Scientist: How does a nanobody grip a site where aromatic rings lie among charged and polar side chains? That is the problem posed by this target, a TlpA family protein disulfide reductase from Flavobacteriaceae.

The target sequence is: MSGKKINSESLKGKPTIINFWFSNCAPCIEEMPLLNEIKSEFGNEVNFISMTFQNQNEVNEFLRAHDFDFTHIVDSKDYIRTFGTFGYPKTLILDKDLVIVEIEKMIPKDTENEEKNKAEFKAQLSEKLNELKKR

The starting nanobody is: QVQLVESGGGLVQAGGSLRLSCAASGITISTLYLAWYRQDPGKQRALVARINPGGGTDYDDSVKGRFTISRDNAKNTVHLQMNSLKPEDTAVYYCNAISAILLESYWGQGTQVTVSS

Predicted starting complex, target first:
């Protein structure tokens, strides 16, 4: 479902996660398995959106080599710029009214605690999504 | 206007070496994410090697130990040293550059590498 235009009204009523990425971003790729696990946990109770400035062909090439089961919005340079300048990856969590309630940066890189940092990232994100879906 | 121009392809016998070069103009490569891709007939492009602005590299398993990606920021070029070439390495090779600052992805026109047995 890459490249589908997302109507903002259809996102209301559920929490939304938006992940900003690009194909040569190693920390983006590293967190994708965790993001897929979170999507599997919540199913259709949360909207799972990715955004990239890259075009559809580049995203299709990436997805043949990597599993990233979000709704992918491509060619989004102008829209991404409205959020300012930031480092990648960046993850936004929105409430049911599409208000941004949390912003996550990349998983902390600490070679001795890598698996712990990944587990904490997943747990914190899942806890936040559970809180938002109960509102 | 940004251009990437590959060179250094050609015909070589198995076991031989080639050095691919990609010259960038209209943009300085120092902050760019650089990569080499290959394309087999009828297939989509596949990553061969990449190098980030800080110099970290990553390679497809099939080329590890044989290919080396490097960047020369002073000459504004990226290179792929291809050693111990095999017939399976035959493909069109493309240079790719991504700016996470400009939010742009750039591609060269490709260079043919042909490895004969």
């Amino acid at each position: 479902m890459s490249g589908k235009k997302i109507n903002s009204e259809s996102l209301k009523g559920k929490p939304t996660i938006i992940n900003f990425w690009f194909s040569n971003c190693a920390p983006c790729i590293e967190e994708m398995p965790l993001l897929n696990e979170i999507k599997s946990e919540f199913g259709n109770e949360v909207n799972f959106i990715s955004m990239t400035f890259q075009n559809q062909n580049e995203v299709n090439e990436f997805l043949r080599a990597h599993d990233f089961d979000f709704t992918h919005i491509v060619d989004s340079k102008d829209y991404i710029r409205t959020f300012g300048t930031f480092g990648y990856p960046k993850t936004l969590i929105l409430d049911k009214d599409l208000v941004i309630v949390e912003i996550e940066k990349m998983i902390p890189k600490d070679t001795e605690n890598e698996e712990k940092n990944k587990a904490e990232f997943k747990a914190q994100l899942s806890e936040k999504l559970n809180e938002l879906k109960k509102r | 206007q940004v251009q990437l121009v590959e060179s250094g392809g050609g015909l070589v016998q198995a076991g031989g070496s080639l050095r691919l070069s990609c010259a960038a103009s209209g943009i300085t490569i120092s902050t760019l994410y650089l990569a080499w891709y290959r394309q087999d007939p009828g297939k989509q492009r596949a990553l061969v090697a990449r190098i980030n602005p800080g110099g970290g590299t990553d390679y497809d398993d099939s080329v590890k130990g044989r290919f080396t990606i490097s960047r020369d920021n002073a000459k504004n070029t990226v290179h792929l040293q291809m050693n111990s070439l095999k017939p399976e390495d035959t493909a069109v090779y493309y240079c790719n550059a991504i700016s996470a600052i400009l939010l742009e992805s750039y591609w060269g026109q490709g260079t043919q590498v042909t490895v004969s047995s």

Colleague: It has to cover the rings while leaving polar groups with partners or access to water. Every structure and binding effect here is computed, and none is measured. Numbering runs sequentially along each chain, without an antibody scheme.

At the start, binder Tyr33, Ile98 and Ala100 gather around the target's Phe22. Binder Leu103 and Glu104 meet the target's Lys77 helix, while binder Arg45, Ser105 and Trp107 engage the helix carrying target Glu58 and Glu61.

Scientist: Is Y33H with R50S likely to harm binding?

Colleague: Yes, likely severely. Binder Tyr33, in CDR1, rests against target Phe22 and Asn24, and Arg50, in CDR2, grazes target Ser23, Asn24 and Ile29. The variant has no reliable placement. A smaller, more polar ring may cover Phe22 poorly, but either edit could be responsible.

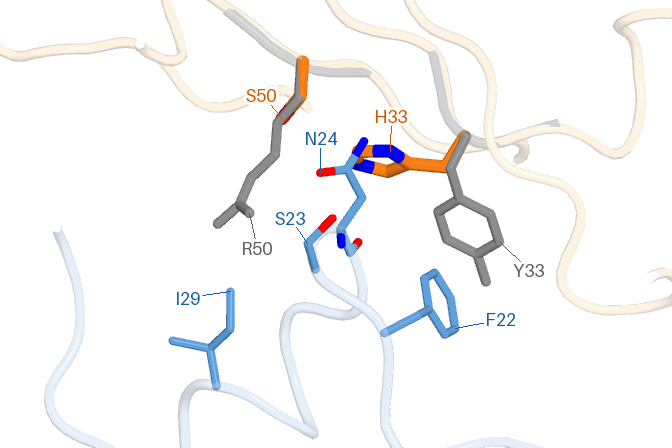
Y33H and R50S, laid onto the earlier pose near target Phe22, Ser23, Asn24 and Ile29, with old side chains gray, new ones orange and target residues blue. Only one of the repeated predictions is pictured each time, with dashes for its possible hydrogen bonds; some don't hold up in repeat predictions, and the text doesn't count them.

Scientist: Up, down or flat for predicted binding with A35L and L103M?

Colleague: Far down. Binder Ala35 only brushes target Asn24, while Leu103, in CDR3, nestles among target Phe53, Lys77, Ile80 and Tyr88. No dependable pose emerges. Leucine may crowd position 35, or flexible methionine may fit less snugly.

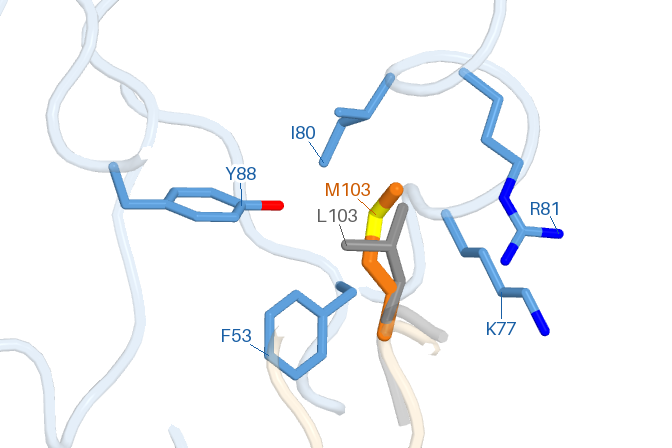
L103M with target Phe53, Lys77, Ile80, Arg81 and Tyr88.

Scientist: What would you expect from A100E with L103F?

Colleague: Probably weaker binding. Binder Glu100 touches target Phe22 and Tyr88, as alanine does, and Phe103 adds target Arg81 and Phe86 to leucine's contacts. Binder Arg50 also gains a hydrogen bond to the target's Ser23 backbone. Extra contact is not enough, perhaps because a carboxylate against aromatic rings loses water without finding a partner.

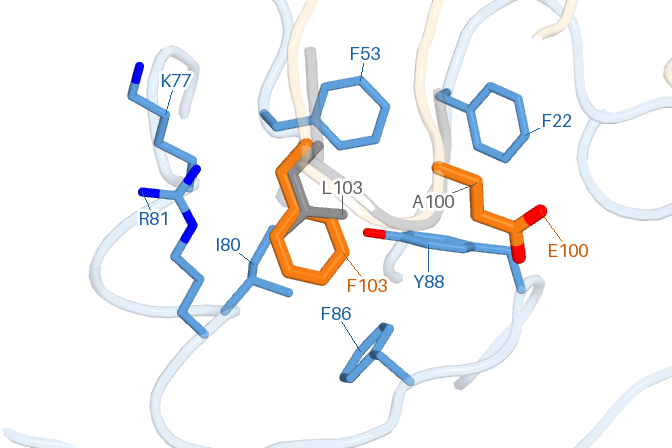
L103F and A100E with target Phe22, Phe53, Arg81, Phe86 and Tyr88.

Scientist: What is the predicted consequence of I98L with L103M?

Colleague: Decline, and a steep one. In the binder's CDR3, position 98 trades target Asn24 for Gln54, and position 103 trades target Tyr88 for Arg81. Binder Ala100 also loses Tyr88, and Gln44 loses target Glu61. Both edits preserve hydrophobicity, so shape may be the issue.

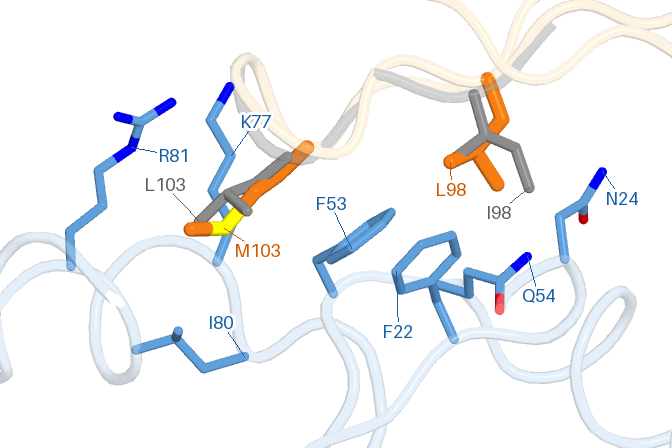
L103M and I98L with target Phe22, Asn24, Phe53, Gln54 and Arg81.

Scientist: What's the predicted effect of S30R with L103E?

Colleague: Positive. Binder Glu103 gives up target Ile80 but still lies against Phe53 and Lys77, and now forms a salt bridge with target Arg81 and a hydrogen bond with Tyr88. Glutamate plausibly suits this spot because its carbon stem covers the ring while its tip finds polar partners. Binder Leu102 gains a backbone hydrogen bond to target Lys77, though Ala100 and Gln44 each lose contact. Position 30 makes no lasting contact before or after, but its share is untested. Both edits enter the best design so far.

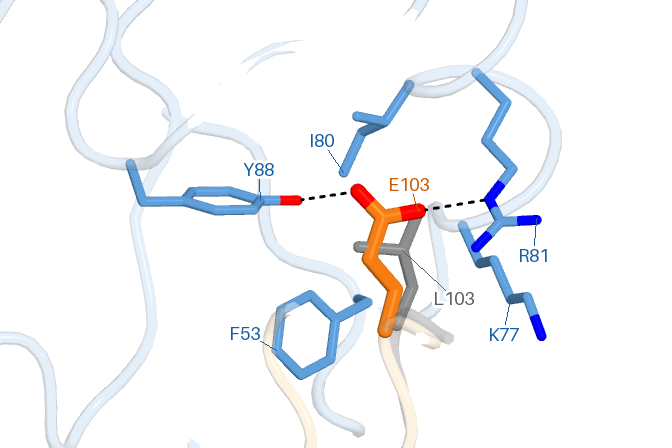
L103E with target Phe53, Lys77, Ile80, Arg81 and Tyr88.

Scientist: Is T31D with N52D likely to be harmful?

Colleague: No, likely beneficial, and both are kept. Neither binder position, in CDR1 and CDR2 respectively, touches the target steadily before or after. Binder Gln44 regains target Glu61, but the contacts do not really explain the gain.

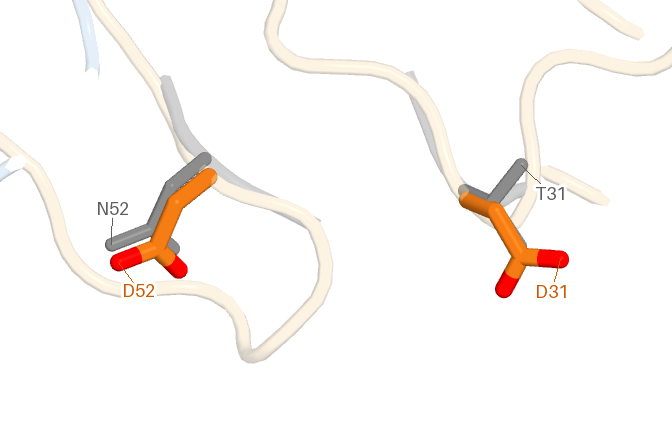
T31D and N52D, with no target residue close enough to draw.

Scientist: Which way does the prediction go for I98D with A100I?

Colleague: Sharply down. The nanobody shifts: both positions leave target Phe22, with binder Asp98 hydrogen bonding around target Ser8, Glu9 and Ser10, and Ile100 meeting Leu11. Binder Leu102 and Ser105 lose their hydrogen bonds to target Lys77 and Glu58. The aromatic patch probably tolerates charge at 98 or bulk at 100 poorly.

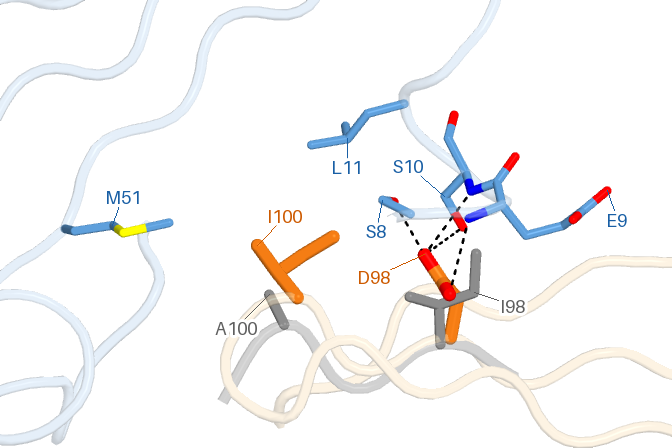
I98D and A100I, with the old binder laid onto the new pose, near target Ser8, Glu9, Ser10 and Leu11.

Scientist: What should Y33N with S99H do to binding?

Colleague: Probably weaken it greatly. Asparagine removes the binder ring that covers target Phe22 and Asn24, while histidine enlarges a CDR3 serine that only skims target Phe53. The model cannot place this variant with confidence, and lost cover or crowding could each account for that.

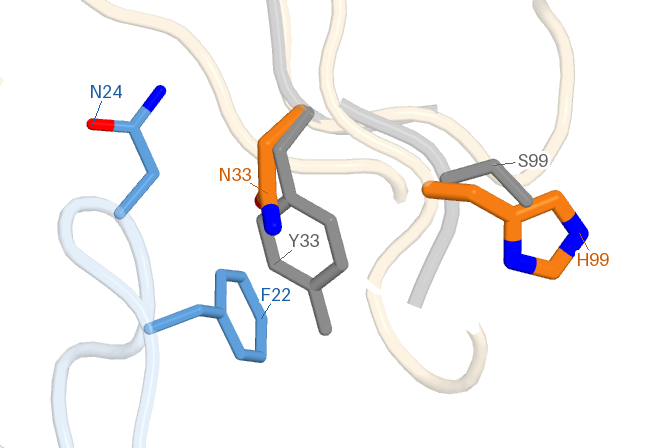
Y33N and S99H, laid onto the earlier pose beside target Phe22 and Asn24.

Scientist: A verdict on the modelled consequence of Y33R with A100G?

Colleague: Decline, a large one, with no trustworthy pose. Binder Tyr33 and Ala100 both touch target Phe22. Arginine puts a flexible, charged chain there, and glycine removes a methyl group and may loosen CDR3, so the target's ring could lose both neighbors.

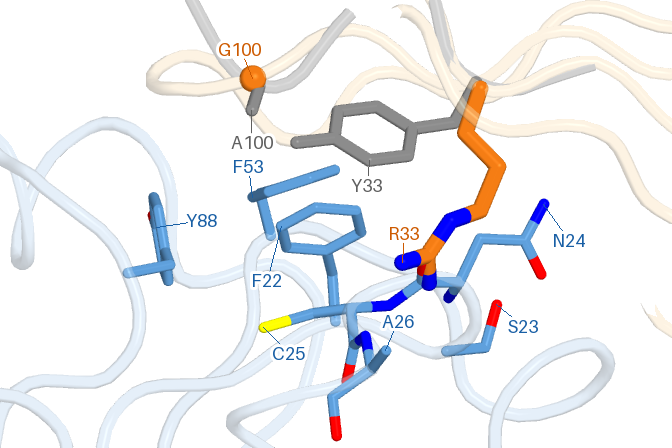
Y33R and A100G, laid onto the earlier pose near target Phe22, Asn24, Phe53 and Tyr88.

Scientist: And the expected effect of Y33F with L102G?

Colleague: Negative. Binder Phe33 preserves the contacts with target Phe22 and Asn24, and Gly102 preserves the backbone hydrogen bonds to target Lys77 and Arg81. The contacts leave the drop unexplained, though the missing hydroxyl or a floppier loop could matter. Unlike the earlier replacements at 33, this one comes with an intact pose.

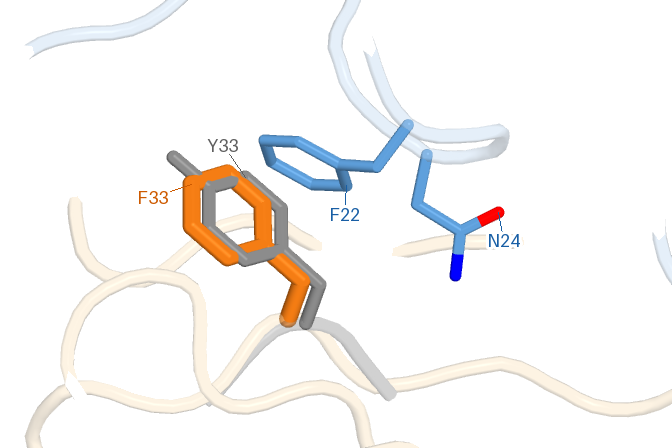
Y33F with target Phe22 and Asn24.

Scientist: Is L102W with E103F likely to hurt?

Colleague: Yes, likely a great deal. Binder Phe103 touches target Ile80, Arg81 and Tyr88, but cannot make glutamate's salt bridge or hydrogen bond. Binder Trp102 keeps its backbone bond to Arg81 and loses the one to target Lys77. Added bulk seems a poor exchange for those polar links.

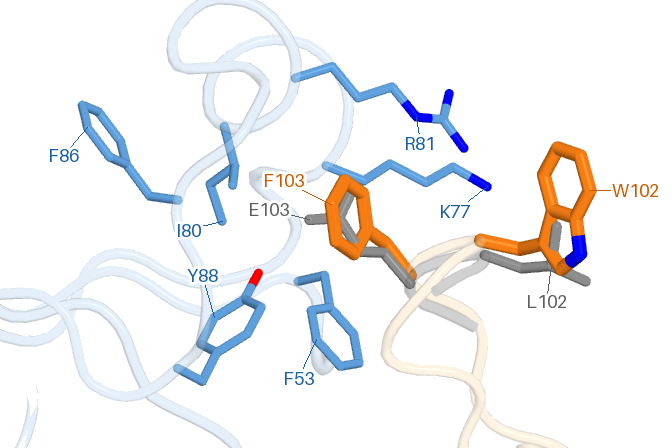
E103F and L102W with target Phe53, Lys77, Ile80, Arg81 and Tyr88.

Scientist: Is predicted binding up, down or flat with L34N and E103W?

Colleague: Down by a wide margin. Binder Trp103 lies against target Phe53, Lys77, Ile80 and Arg81, but the salt bridge and the Tyr88 hydrogen bond disappear. Binder position 34 loses its faint touch on target Asn24. That position usually points into a nanobody's core, so asparagine might also unsettle the fold.

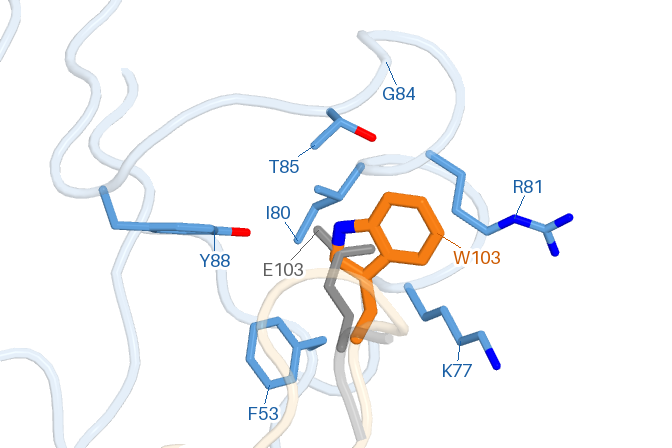
E103W with target Phe53, Lys77, Ile80, Arg81 and Tyr88.

Scientist: What do you expect of L102R with S105D?

Colleague: Probably much weaker binding. Binder Ser105 hydrogen bonds to target Glu58, whereas Asp105 bonds to target Gln54 and presses a negative charge against Glu58. Binder Arg102 keeps the backbone bonds, and Gln44 loses target Glu61. Repulsion at 105 is a plausible cause, although the arginine also brings positive charge toward a basic helix.

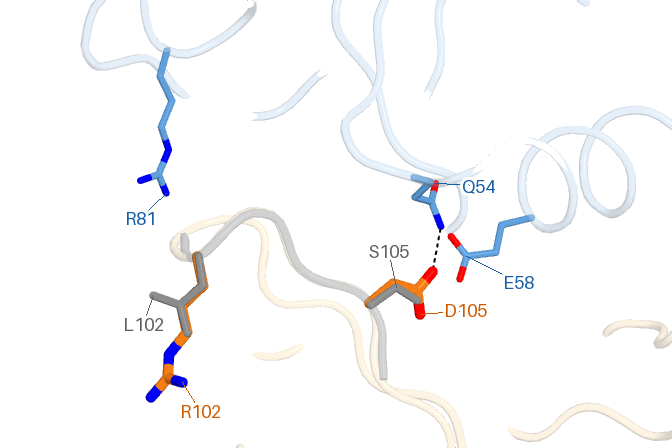
L102R and S105D with target Gln54, Glu58 and Arg81.

Scientist: How would you sum up the prediction for Y33R with R50V?

Colleague: A major decline, with no credible pose. The binder loses its ring beside target Phe22, along with the Arg50 side chain, which by now hydrogen bonds to the target's Asn24 backbone. Valine cannot offer that bond, so both edits may loosen the hold on this loop.

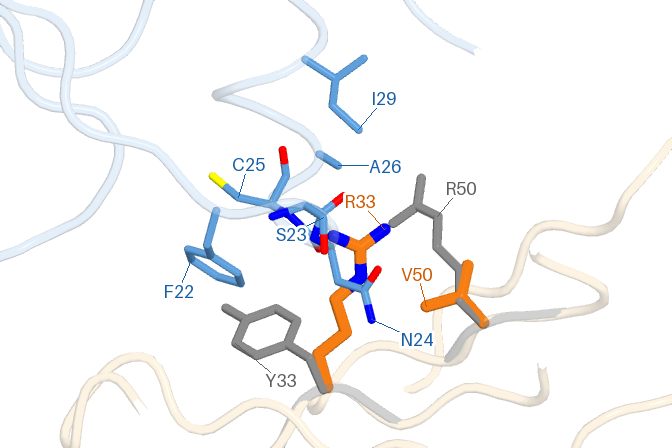
Y33R and R50V, laid onto the earlier pose near target Phe22, Ser23, Asn24 and Ile29.

Scientist: The predicted effect of G56S with I101E?

Colleague: Positive, and both join the best design so far. Binder Ile101 only grazes target Arg81, while Glu101 hydrogen bonds to it through the backbone. The negative charge may also suit that basic helix, though no salt bridge appears. Position 56, in CDR2, stays clear of the target. Binder Leu34 gains a backbone hydrogen bond to target Asn24, and Arg50 settles against that residue as Ile98 leaves it. Neither edit can take sole credit.

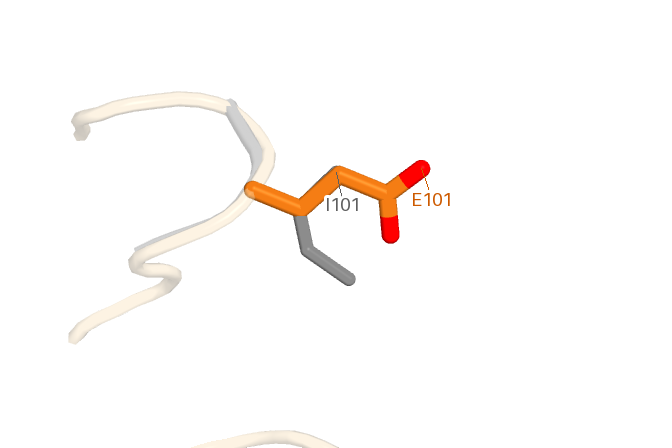
I101E, with no target residue close enough to draw.

Scientist: Would D52N with E103L be likely to harm binding?

Colleague: Yes, likely harmful. Both restore starting residues. Binder Leu103 recovers target Ile80 but forfeits the Arg81 salt bridge and Tyr88 hydrogen bond, and the backbone bonds from binder Leu34 and Glu101 also go. Position 52 remains out of contact. This supports glutamate at 103 without isolating it.

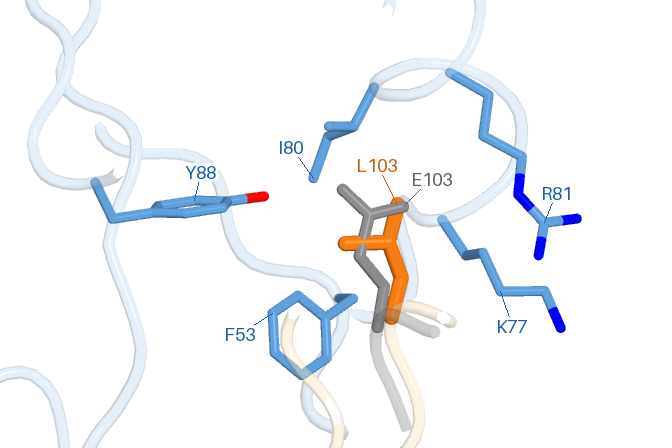
E103L with target Phe53, Lys77, Ile80, Arg81 and Tyr88.

Scientist: Up, down or flat in the model for Y33K with E103Y?

Colleague: Far down, and the placement is too uncertain to read. Lysine replaces the binder's ring at target Phe22, and tyrosine removes the charge paired with target Arg81, so both parts of the interface probably suffer.

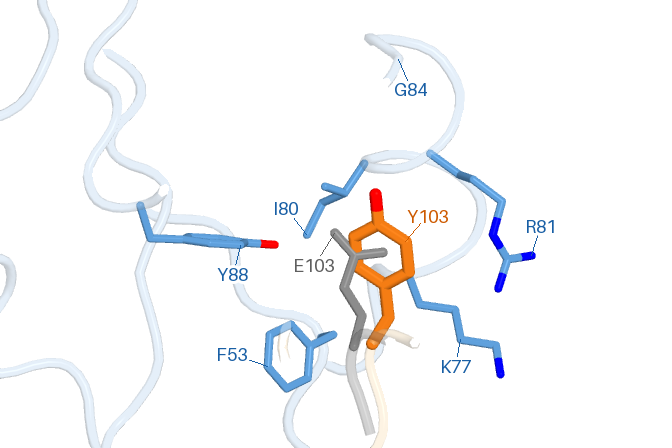
E103Y with target Phe53, Lys77, Ile80, Arg81 and Tyr88.

Scientist: Which design comes out best overall?

Colleague: The one carrying S30R, T31D, N52D, G56S, I101E and L103E. It is predicted to bind far better than the start, with a confidently modelled interface.

Its sequence is: QVQLVESGGGLVQAGGSLRLSCAASGITIRDLYLAWYRQDPGKQRALVARIDPGGSTDYDDSVKGRFTISRDNAKNTVHLQMNSLKPEDTAVYYCNAISAELEESYWGQGTQVTVSS

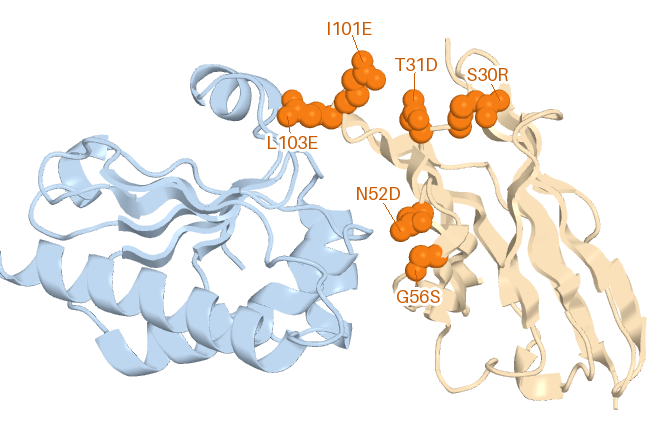
The final complex, with the target pale blue, the binder pale orange and side chains that differ from the start as orange spheres.

Scientist: So what does this target want from a binder?

Colleague: Around target Phe22, Asn24 and Phe53, the predictions favor uncharged cover from binder Tyr33, Ile98 and Ala100, with Arg50 and the Leu34 backbone meeting Asn24. At target Lys77 and Arg81, they favor an acidic CDR3: Glu103 pairs with Arg81 and hydrogen bonds to target Tyr88, Glu104 pairs with Lys77, and positions 101 and 102 supply backbone bonds. On the acidic helix, binder Ser105 and Trp107 hydrogen bond to target Glu58, while Arg45 pairs with target Glu61 and Gln44 lies alongside.

Since every step changes two residues, single preferences remain inferences. The predictions argue against losing the tyrosine at binder position 33, placing acids at 98, 100 or 105, and exchanging the glutamate at 103 for a hydrophobic or aromatic side chain, even one that touches more of the target.